# Shaping a nanobody against a DUF98 protein

The surface this nanobody covers is a stretch of beta strands bordered by helices and loops, where greasy and aromatic side chains sit among charged ones. It belongs to a DUF98 domain-containing protein from Streptomycetaceae.

Target sequence: MPQVSVDAGVTRMLLCSDGSTTILLEALLDCPLAVLVASQQDVPVEELPERAVSALGLSPGDPVVERKSTLVAPDGAPASMNLVVFAAPPSGWSGSASDTAPLGKRLHEASTRQHREVLSYGVTEWPGDEAGDEPDDEAGRPCAYKESVIACDDGVRLYVLEKFHPDHVRLPADAGLLTATGRDAV

Starting nanobody: DVQLVESGGGLVQPGGSLRLSCAYSGSIRNVLHRDWYRQAPGKERELVAGIGINYGTLADSTNYADSVKGRFTISRDSAKNTVYLQMNSLKPEDTAVYYCNAQLSRGWRYRDYWGQGTQVTVSS

Computed backbone of the complex, before any changes:
């Protein structure tokens, strides 16, 4: 049996889990995380990712909110960058952009039951910080992602796309070697 | 930008097989996953199968619509930047235009890119 690195095993556990991503990341990093909302706005269904539209059963004209955020450690280090799409906030969560408590913690405080369905996971590129745009050496680094639907017991569904910072959620060494040159070989 | 070109559609008898191909051009570094959708006349476009992008030994994530599980298989060839949909045990209900789709995530933006579609017709 080939030896699996601990980092690869931890990453697979995070990506395959149907549990709370925030709790798993806090356990991995041994610190509390807060949410910083980069933007939150009503958007036309046509501007959403097709997977979100399909997963939530949205139709043109449905009111829908697109929320983009970062989970950060107390020192400001980013743990993940997240897209959340919802038509209405679930019970126990106001959906306020000024609230720094992660969604899963708010739902837990309100005793709202939730189920996560993992739609996909894989490798993509870390987006980096874009207030000013480049040069950002972190932009383009390979990172793990996870795409899920959270179904709450009040009938509300949330589409969630999470990208994990590669310093904390490590990829297998092969993946890291392939990103600097192999993806631009044209 | 990413451009997608489907091929492999056609007319086939019930119970037959087809393999669809979706060739990509452009940068794939921001592609999250590549999906096949289909749209039958008078119906909404529906997700058929999807595959996540993987580099190295982390296994690809795949998903399928319930109506095609066990009959369709999605796979990829990284060297050719191509995704395949192997369709076995085809039924008349599978008749549709099949579209490949790539979902890109760049910075904070997410965008879908679509191919032109390829017709699959299952008829006796």
């Amino acid at each position: 049996m080939p030896q699996v690195s601990v980092d690869a095993g931890v990453t697979r556990m995070l990506l395959c889990s149907d549990g709370s991503t925030t709790i798993l990341l806090e356990a991995l990093l041994d610190c509390p995380l807060a949410v910083l909302v980069a933007s939150q706005q009503d958007v036309p269904v046509e501007e959403l990712p097709e997977r979100a539209v399909s997963a939530l059963g949205l139709s043109p004209g449905d009111p829908v909110v697109e929320r983009k955020s970062t989970l950060v450690a107390p020192d400001g280090a980013p743990a993940s960058m997240n897209l959340v799409v919802f038509a209405a906030p679930p019970s126990g969560w106001s959906g306020s952009a000024s609230d720094t408590a992660p969604l899963g913690k708010r739902l837990h405080e309100a005793s709202t039951r939730q189920h996560r369905e993992v739609l996909s996971y894989g490798v993509t590129e870390w987006p980096g910080d874009e207030a000013g745009d480049e040069p950002d050496d972190e932009a383009g680094r390979p990172c793990a992602y996870k795409e899920s639907v959270i179904a709450c017991d009040d009938g509300v569904r949330l589409y969630v796309l999470e990208k994990f910072h590669p310093d904390h959620v490590r990829l297998p060494a092969d993946a890291g070697l392939l990103t600097a040159t192999g993806r631009d070989a044209v | 930008d990413v451009q997608l070109v489907e091929s492999g559609g056609g007319l086939v008898q019930p119970g037959g097989s087809l393999r669809l191909s979706c060739a990509y051009s452009g940068s794939i570094r921001n592609v999250l996953h590549r999906d096949w959708y289909r749209q039958a006349p008078g119906k909404e476009r529906e997700l058929v199968a999807g595959i996540g992008i993987n580099y190295g030994t982390l296994a690809d994530s795949t998903n399928y619509a319930d109506s095609v599980k066990g009959r369709f298989t999605i796979s990829r060839d990284s060297a050719k930047n191509t995704v395949y949909l192997q369709m076995n045990s085809l039924k008349p209900e599978d008749t549709a235009v099949y579209y490949c789709n790539a979902q890109l995530s760049r910075g904070w933006r997410y965008r879908d890119y679509w191919g032109q579609g390829t017709q699959v017709t299952v008829s006796s």

Residues are numbered sequentially along each chain, without an antibody numbering scheme. At the start, the binder's CDR1 loop lies against target E125, Y145 and R51, CDR2 reaches target V123 and R12, and CDR3 runs from target P49 to K68 and K163.

Structures and effects alike are computed, by comparing predicted interfaces, and nothing here is measured. Each step mutates the best binder so far, called the template, and is judged against it.

## Step 1: L58G

Problem: What happens when L58G removes a leucine side chain from CDR2?

Solution: The mutation is predicted to impair binding. L58 packs against target R12, whereas glycine makes no lasting contact. Losing that nonpolar cover for the arginine's long stem probably explains the drop, so leucine stays.

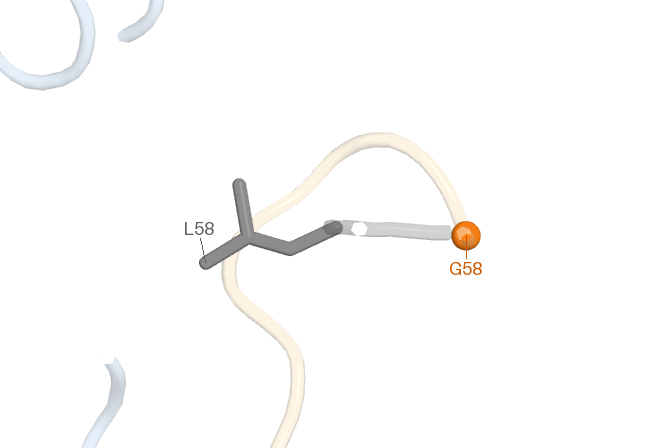
L58G, with no target residue near enough to draw; close-ups show the old side chain in gray, the new in orange and target residues in blue. Only one of the repeated predictions is pictured each time, with dashes for its possible hydrogen bonds; some don't hold up in repeat predictions, and the text doesn't count them.

## Step 2: T57L

Problem: How does T57L, next door in CDR2, fare?

Solution: It is expected to enhance affinity and enters the template. Threonine has no stable contact, but leucine rests on target T11 and P172. The longer, greasier side chain seems to suit their methyl group and ring.

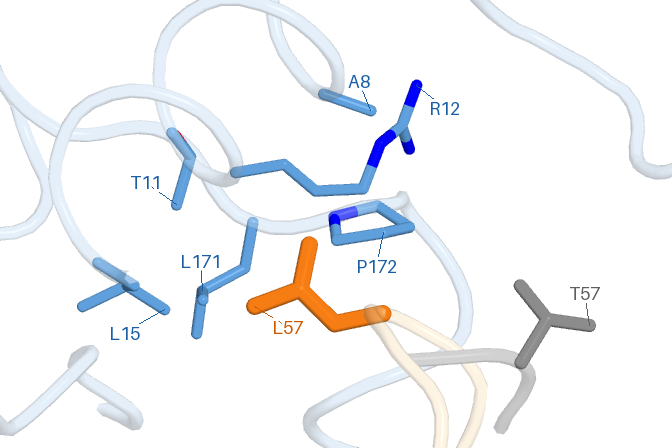
T57L with target T11, R12, L15 and P172.

## Step 3: G50N

Problem: What does G50N do at the start of CDR2?

Solution: The variant ranks far lower and is dropped. Glycine grazes target R51, and asparagine adds only glancing contact with target L119 and S120. Hydrogen bonds appear elsewhere, but binder S61 loses its hold on target S120 and the Y121 backbone. The added bulk may disturb this region.

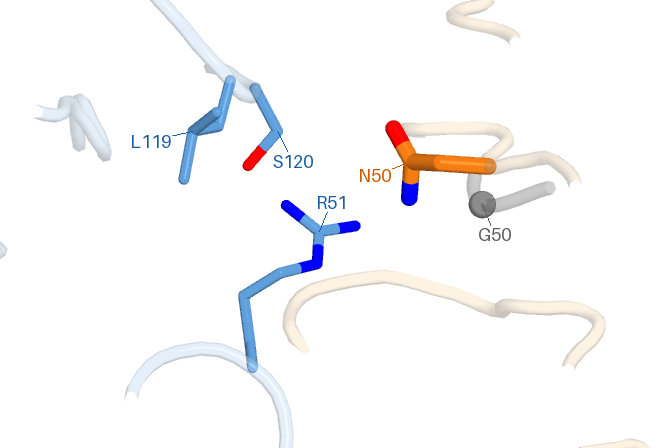
G50N with target R51, L119 and S120.

## Step 4: G107M

Problem: How does CDR3 respond to G107M?

Solution: The calculation strongly disfavors it, so glycine remains. G107 brushes target P127 and K163, while methionine lies against target E130. A greasy chain is a poor partner for that acid, and the loop may also need glycine's flexibility.

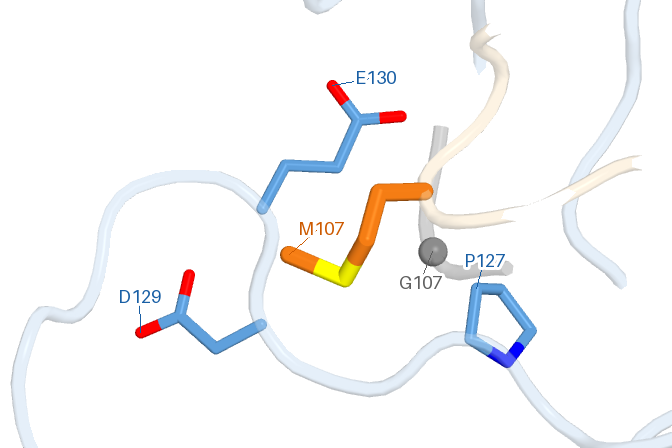
G107M with target P127, D129 and E130.

## Step 5: S105E

Problem: What comes of adding an acid to CDR3 with S105E?

Solution: Predicted binding is essentially unchanged, and the template keeps serine. Its hydrogen bond to target K163 becomes a salt bridge, and glutamate also bonds to target T124. Possibly offsetting this, binder L57 leaves target T11 and binder W108 loses its backbone bond to target K68.

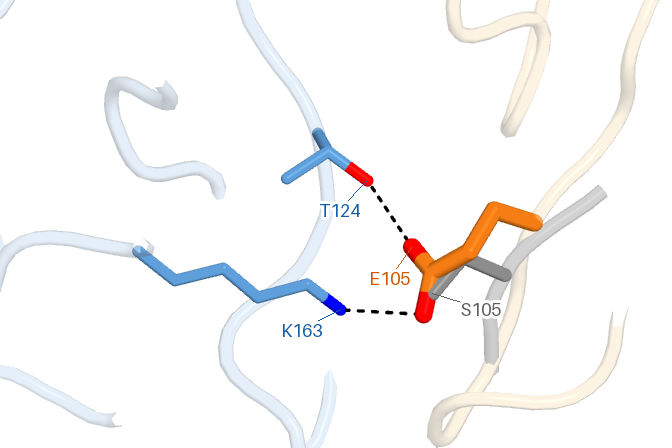
S105E with target T124 and K163.

## Step 6: H33G

Problem: What is the effect of H33G in CDR1?

Solution: It is expected to reduce affinity and is discarded. Histidine packs on target R51 and hydrogen-bonds to target E147, while glycine only skims R51. A flat, polar ring appears well suited to serving both charged neighbors.

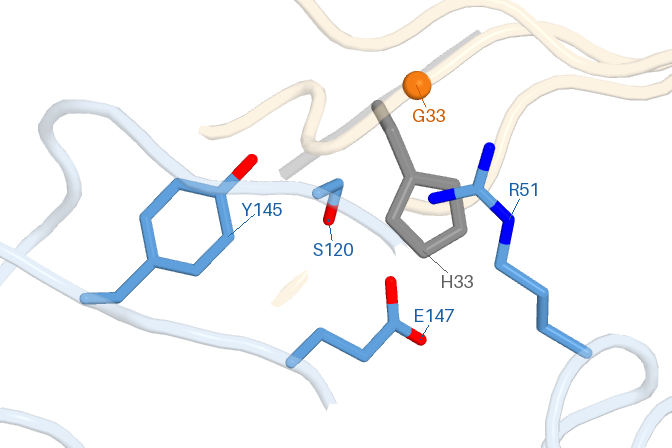
H33G with target R51, S120, Y145 and E147.

## Step 7: Y110L

Problem: How does Y110L, swapping an aromatic for an aliphatic in CDR3, compare?

Solution: It ranks about level, leaving the template as it is. Leucine covers target P49 and L83 as tyrosine does, and touches target L161, though binder L57 and S61 lose contacts. This nonpolar patch apparently does not require a ring.

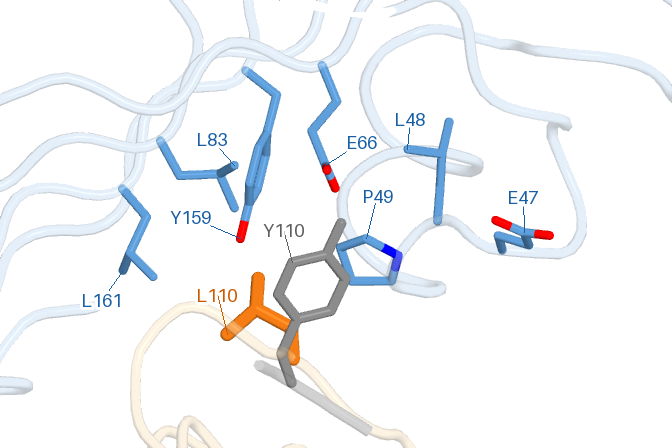
Y110L with target P49, L83 and L161.

## Step 8: R111Y

Problem: What follows from R111Y, one position along CDR3?

Solution: The variant is predicted to bind better and becomes the template. Neither arginine nor tyrosine keeps a contact with the target, so the contacts do not explain the gain.

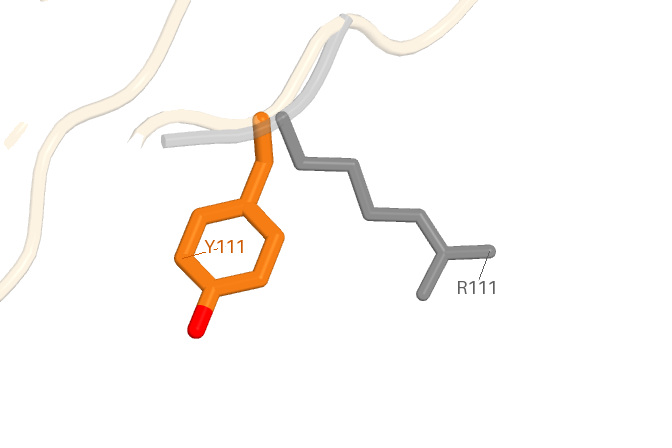
R111Y, with no target residue near enough to draw.

## Step 9: G52I

Problem: What does a branched side chain do in CDR2, with G52I?

Solution: G52I ranks much lower, and the template stands. Glycine lightly touches target Y121 and Y145. Isoleucine packs on target S120, but binder I53 loses its backbone hydrogen bond with target V123, and binder S61 leaves target Y121. In this pose, the bulk may pry the loop off the strand.

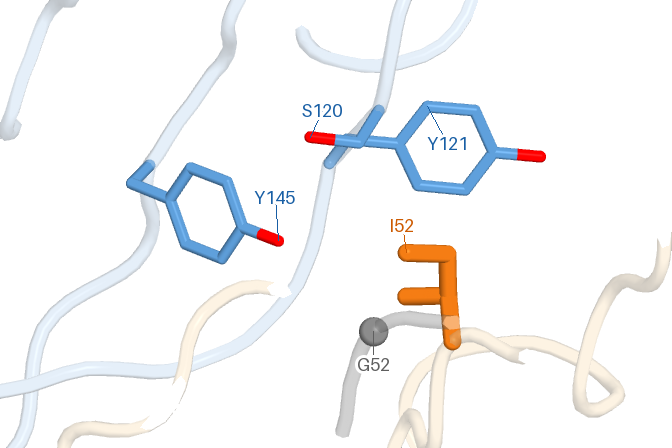
G52I with target S120, Y121 and Y145.

## Step 10: Q103D

Problem: How does Q103D, near the base of CDR3, turn out?

Solution: It is disfavored by the calculation and set aside. Glutamine sits loosely among target P49, E50, R51, E147 and Y159. Aspartate puts a negative charge close to target E147, and repulsion is the likely cost.

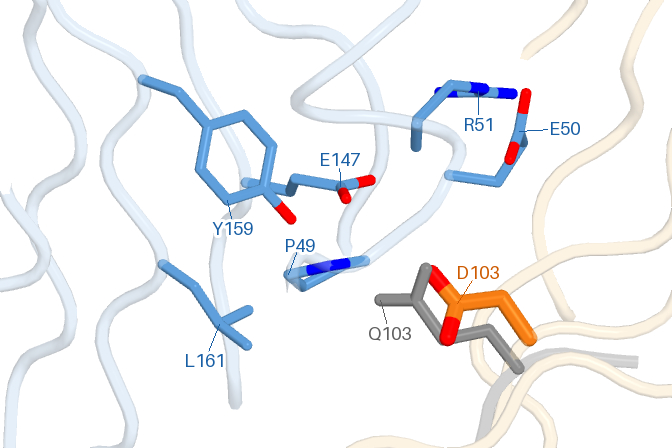
Q103D with target P49, R51, E147 and Y159.

## Step 11: G52I/Y110A

Problem: What happens when G52I/Y110A enlarges a CDR2 residue and shrinks a CDR3 residue?

Solution: The pair is predicted to improve binding, and both mutations join the template. I52 again packs on target S120, while A110 keeps target P49 but gives up L83 and L161. The pose shifts: binder H33 and N63 now hydrogen-bond to target R51, and binder L57 reaches target L15, though the I53 backbone bond is again lost.

Since G52I alone ranks much lower, trimming position 110 may let the binder settle in a way that accommodates isoleucine. Y110A is not tested alone, so the gain belongs to the pair.

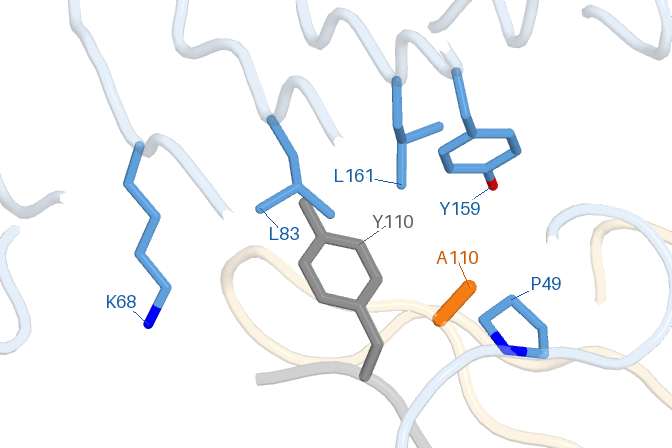
Y110A with target P49, L83, Y159 and L161.

## Step 12: Y55N/Q103D

Problem: How does the new template take Y55N/Q103D, in CDR2 and CDR3?

Solution: This variant is predicted to bind far worse and is not kept. Binder Y55 only grazes target D174 and A175, and asparagine loses even that. Binder Q103 now packs on target P49 and hydrogen-bonds to target E147 and Y159, all of which aspartate trades for a like charge near E147. The pose moves, and this step cannot separate the mutations' effects.

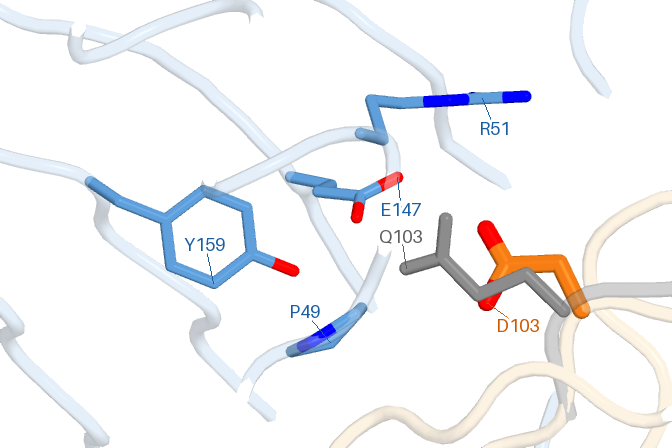
Q103D with target P49, R51, E147 and Y159.

## Step 13: Q103D

Problem: What does Q103D do by itself on this template?

Solution: It is expected to reduce affinity sharply, so glutamine stays. Aspartate again faces target E147 without glutamine's hydrogen bonds, and binder N63 loses target R51. Q103D thus suffices for a large drop, probably steeper than in step 10 because glutamine now has more to lose.

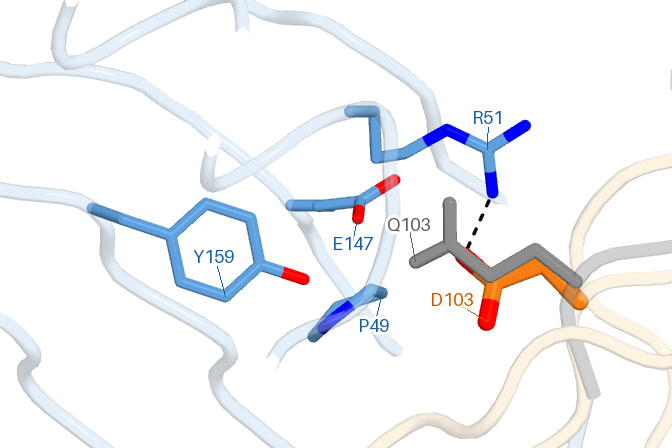
Q103D with target P49, R51, E147 and Y159.

## Step 14: S105E

Problem: How does S105E behave in the current pose?

Solution: This time it ranks lower, and serine is retained. Glutamate again replaces serine's hydrogen bond with a salt bridge to target K163 and bonds to target T124. These attractive-looking contacts do not account for the decline.

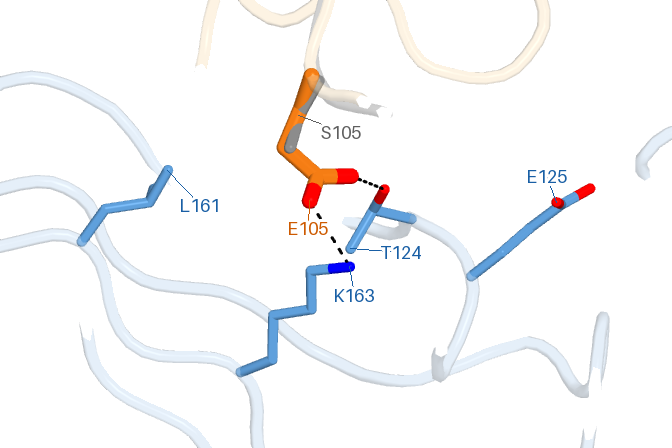
S105E with target T124, E125 and K163.

## Step 15: Q103D/S105E

Problem: What do the two CDR3 acids of Q103D/S105E do together?

Solution: The calculation heavily disfavors them, and neither is adopted. Binder Q103 and S105 normally bond to target E147, Y159 and K163, but the variant has no reliable pose from which to read contacts. The result is consistent with each mutation's separate effect on this template.

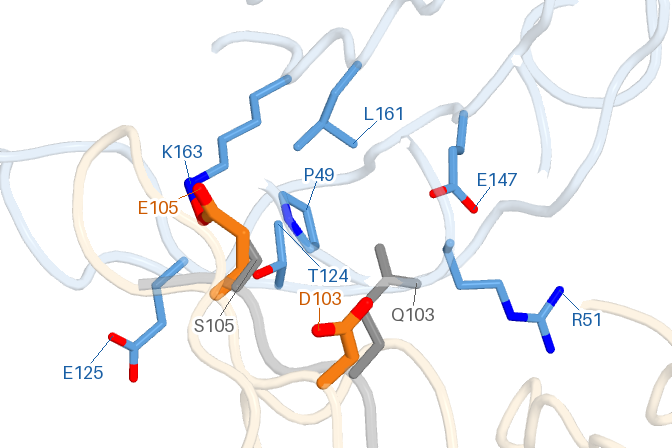
Q103D/S105E with target R51, T124, E147 and K163.

## Step 16: D112S

Problem: What happens when D112S removes an acid from CDR3?

Solution: Binding is predicted to be greatly impaired, so aspartate stays. D112 packs on target P49 and E50 and hydrogen-bonds to the E50 backbone, despite their like charges. The serine variant cannot be placed with confidence, leaving the cause uncertain.

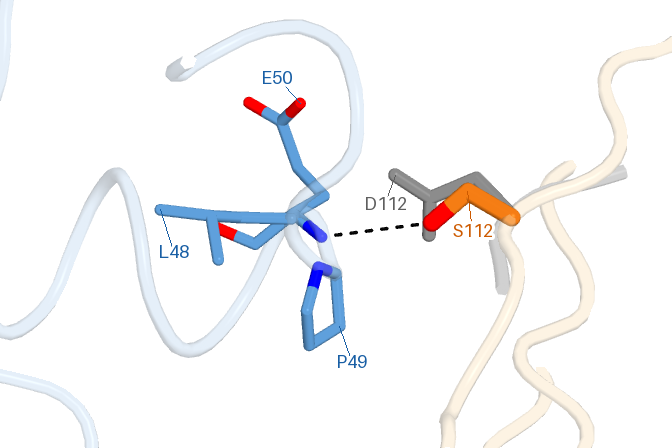
D112S with target L48, P49 and E50.

## Step 17: R109S/D112S

Problem: How does R109S/D112S, removing opposite charges from CDR3, compare?

Solution: It ranks far lower, and the template is unchanged. Binder R109 forms salt bridges with target E47 and E66, whereas serine offers a hydrogen bond to target K68. S112 keeps the bond to the target E50 backbone but loses the packing. Both losses may matter, but D112S alone already causes a large drop, so the share of R109S is unclear.

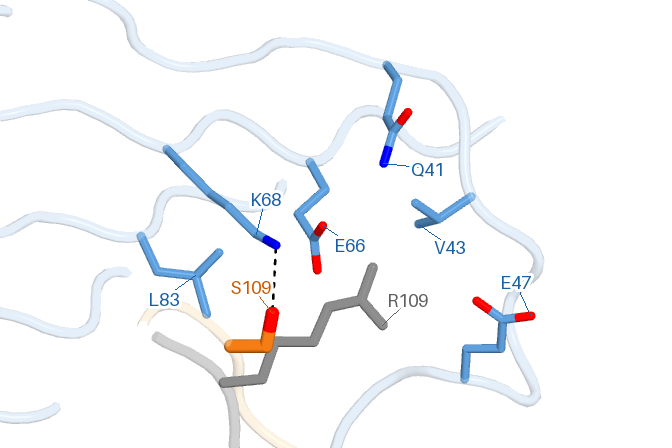
R109S with target E47, E66 and K68.

## What this target wants

The best design is the template from step 11. It carries G52I/T57L/Y110A/R111Y, ranks far higher than the start and has a confidently predicted interface.

Final nanobody: DVQLVESGGGLVQPGGSLRLSCAYSGSIRNVLHRDWYRQAPGKERELVAGIIINYGLLADSTNYADSVKGRFTISRDSAKNTVYLQMNSLKPEDTAVYYCNAQLSRGWRAYDYWGQGTQVTVSS

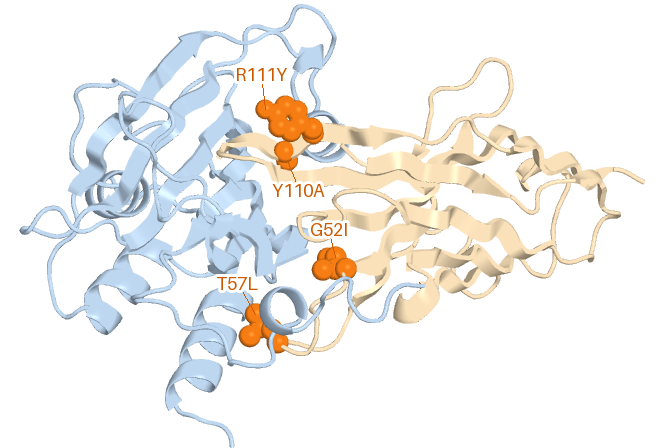
The final complex, with the target in pale blue, the binder in pale orange and mutated side chains as orange spheres.

The predictions favor leucines at binder positions 57 and 58, covering the target's helix around R12 and the nearby P172. In the polar center they favor binder H33 against target R51 and E147, and a neutral glutamine at 103 bonding to target E147 and Y159. Aspartate is preferred over serine at 112, beside target P49 and E50, and serine suffices at 105 for target K163. Tyrosine is favored at 111 without an evident contact.

The modelled interface also rests on binder L32 against target Y145 and L161, D35 paired with target R51, W108 across target K68 and M81, and R109 between target E47 and E66, although no step isolates their contributions.

The calculations argue against an acid facing target E147, against asparagine or methionine replacing the binder's glycines at 50 and 107 respectively, and against stripping the side chains from 33 or 58. Isoleucine at 52 is favored only alongside alanine at 110, so those positions are best chosen together.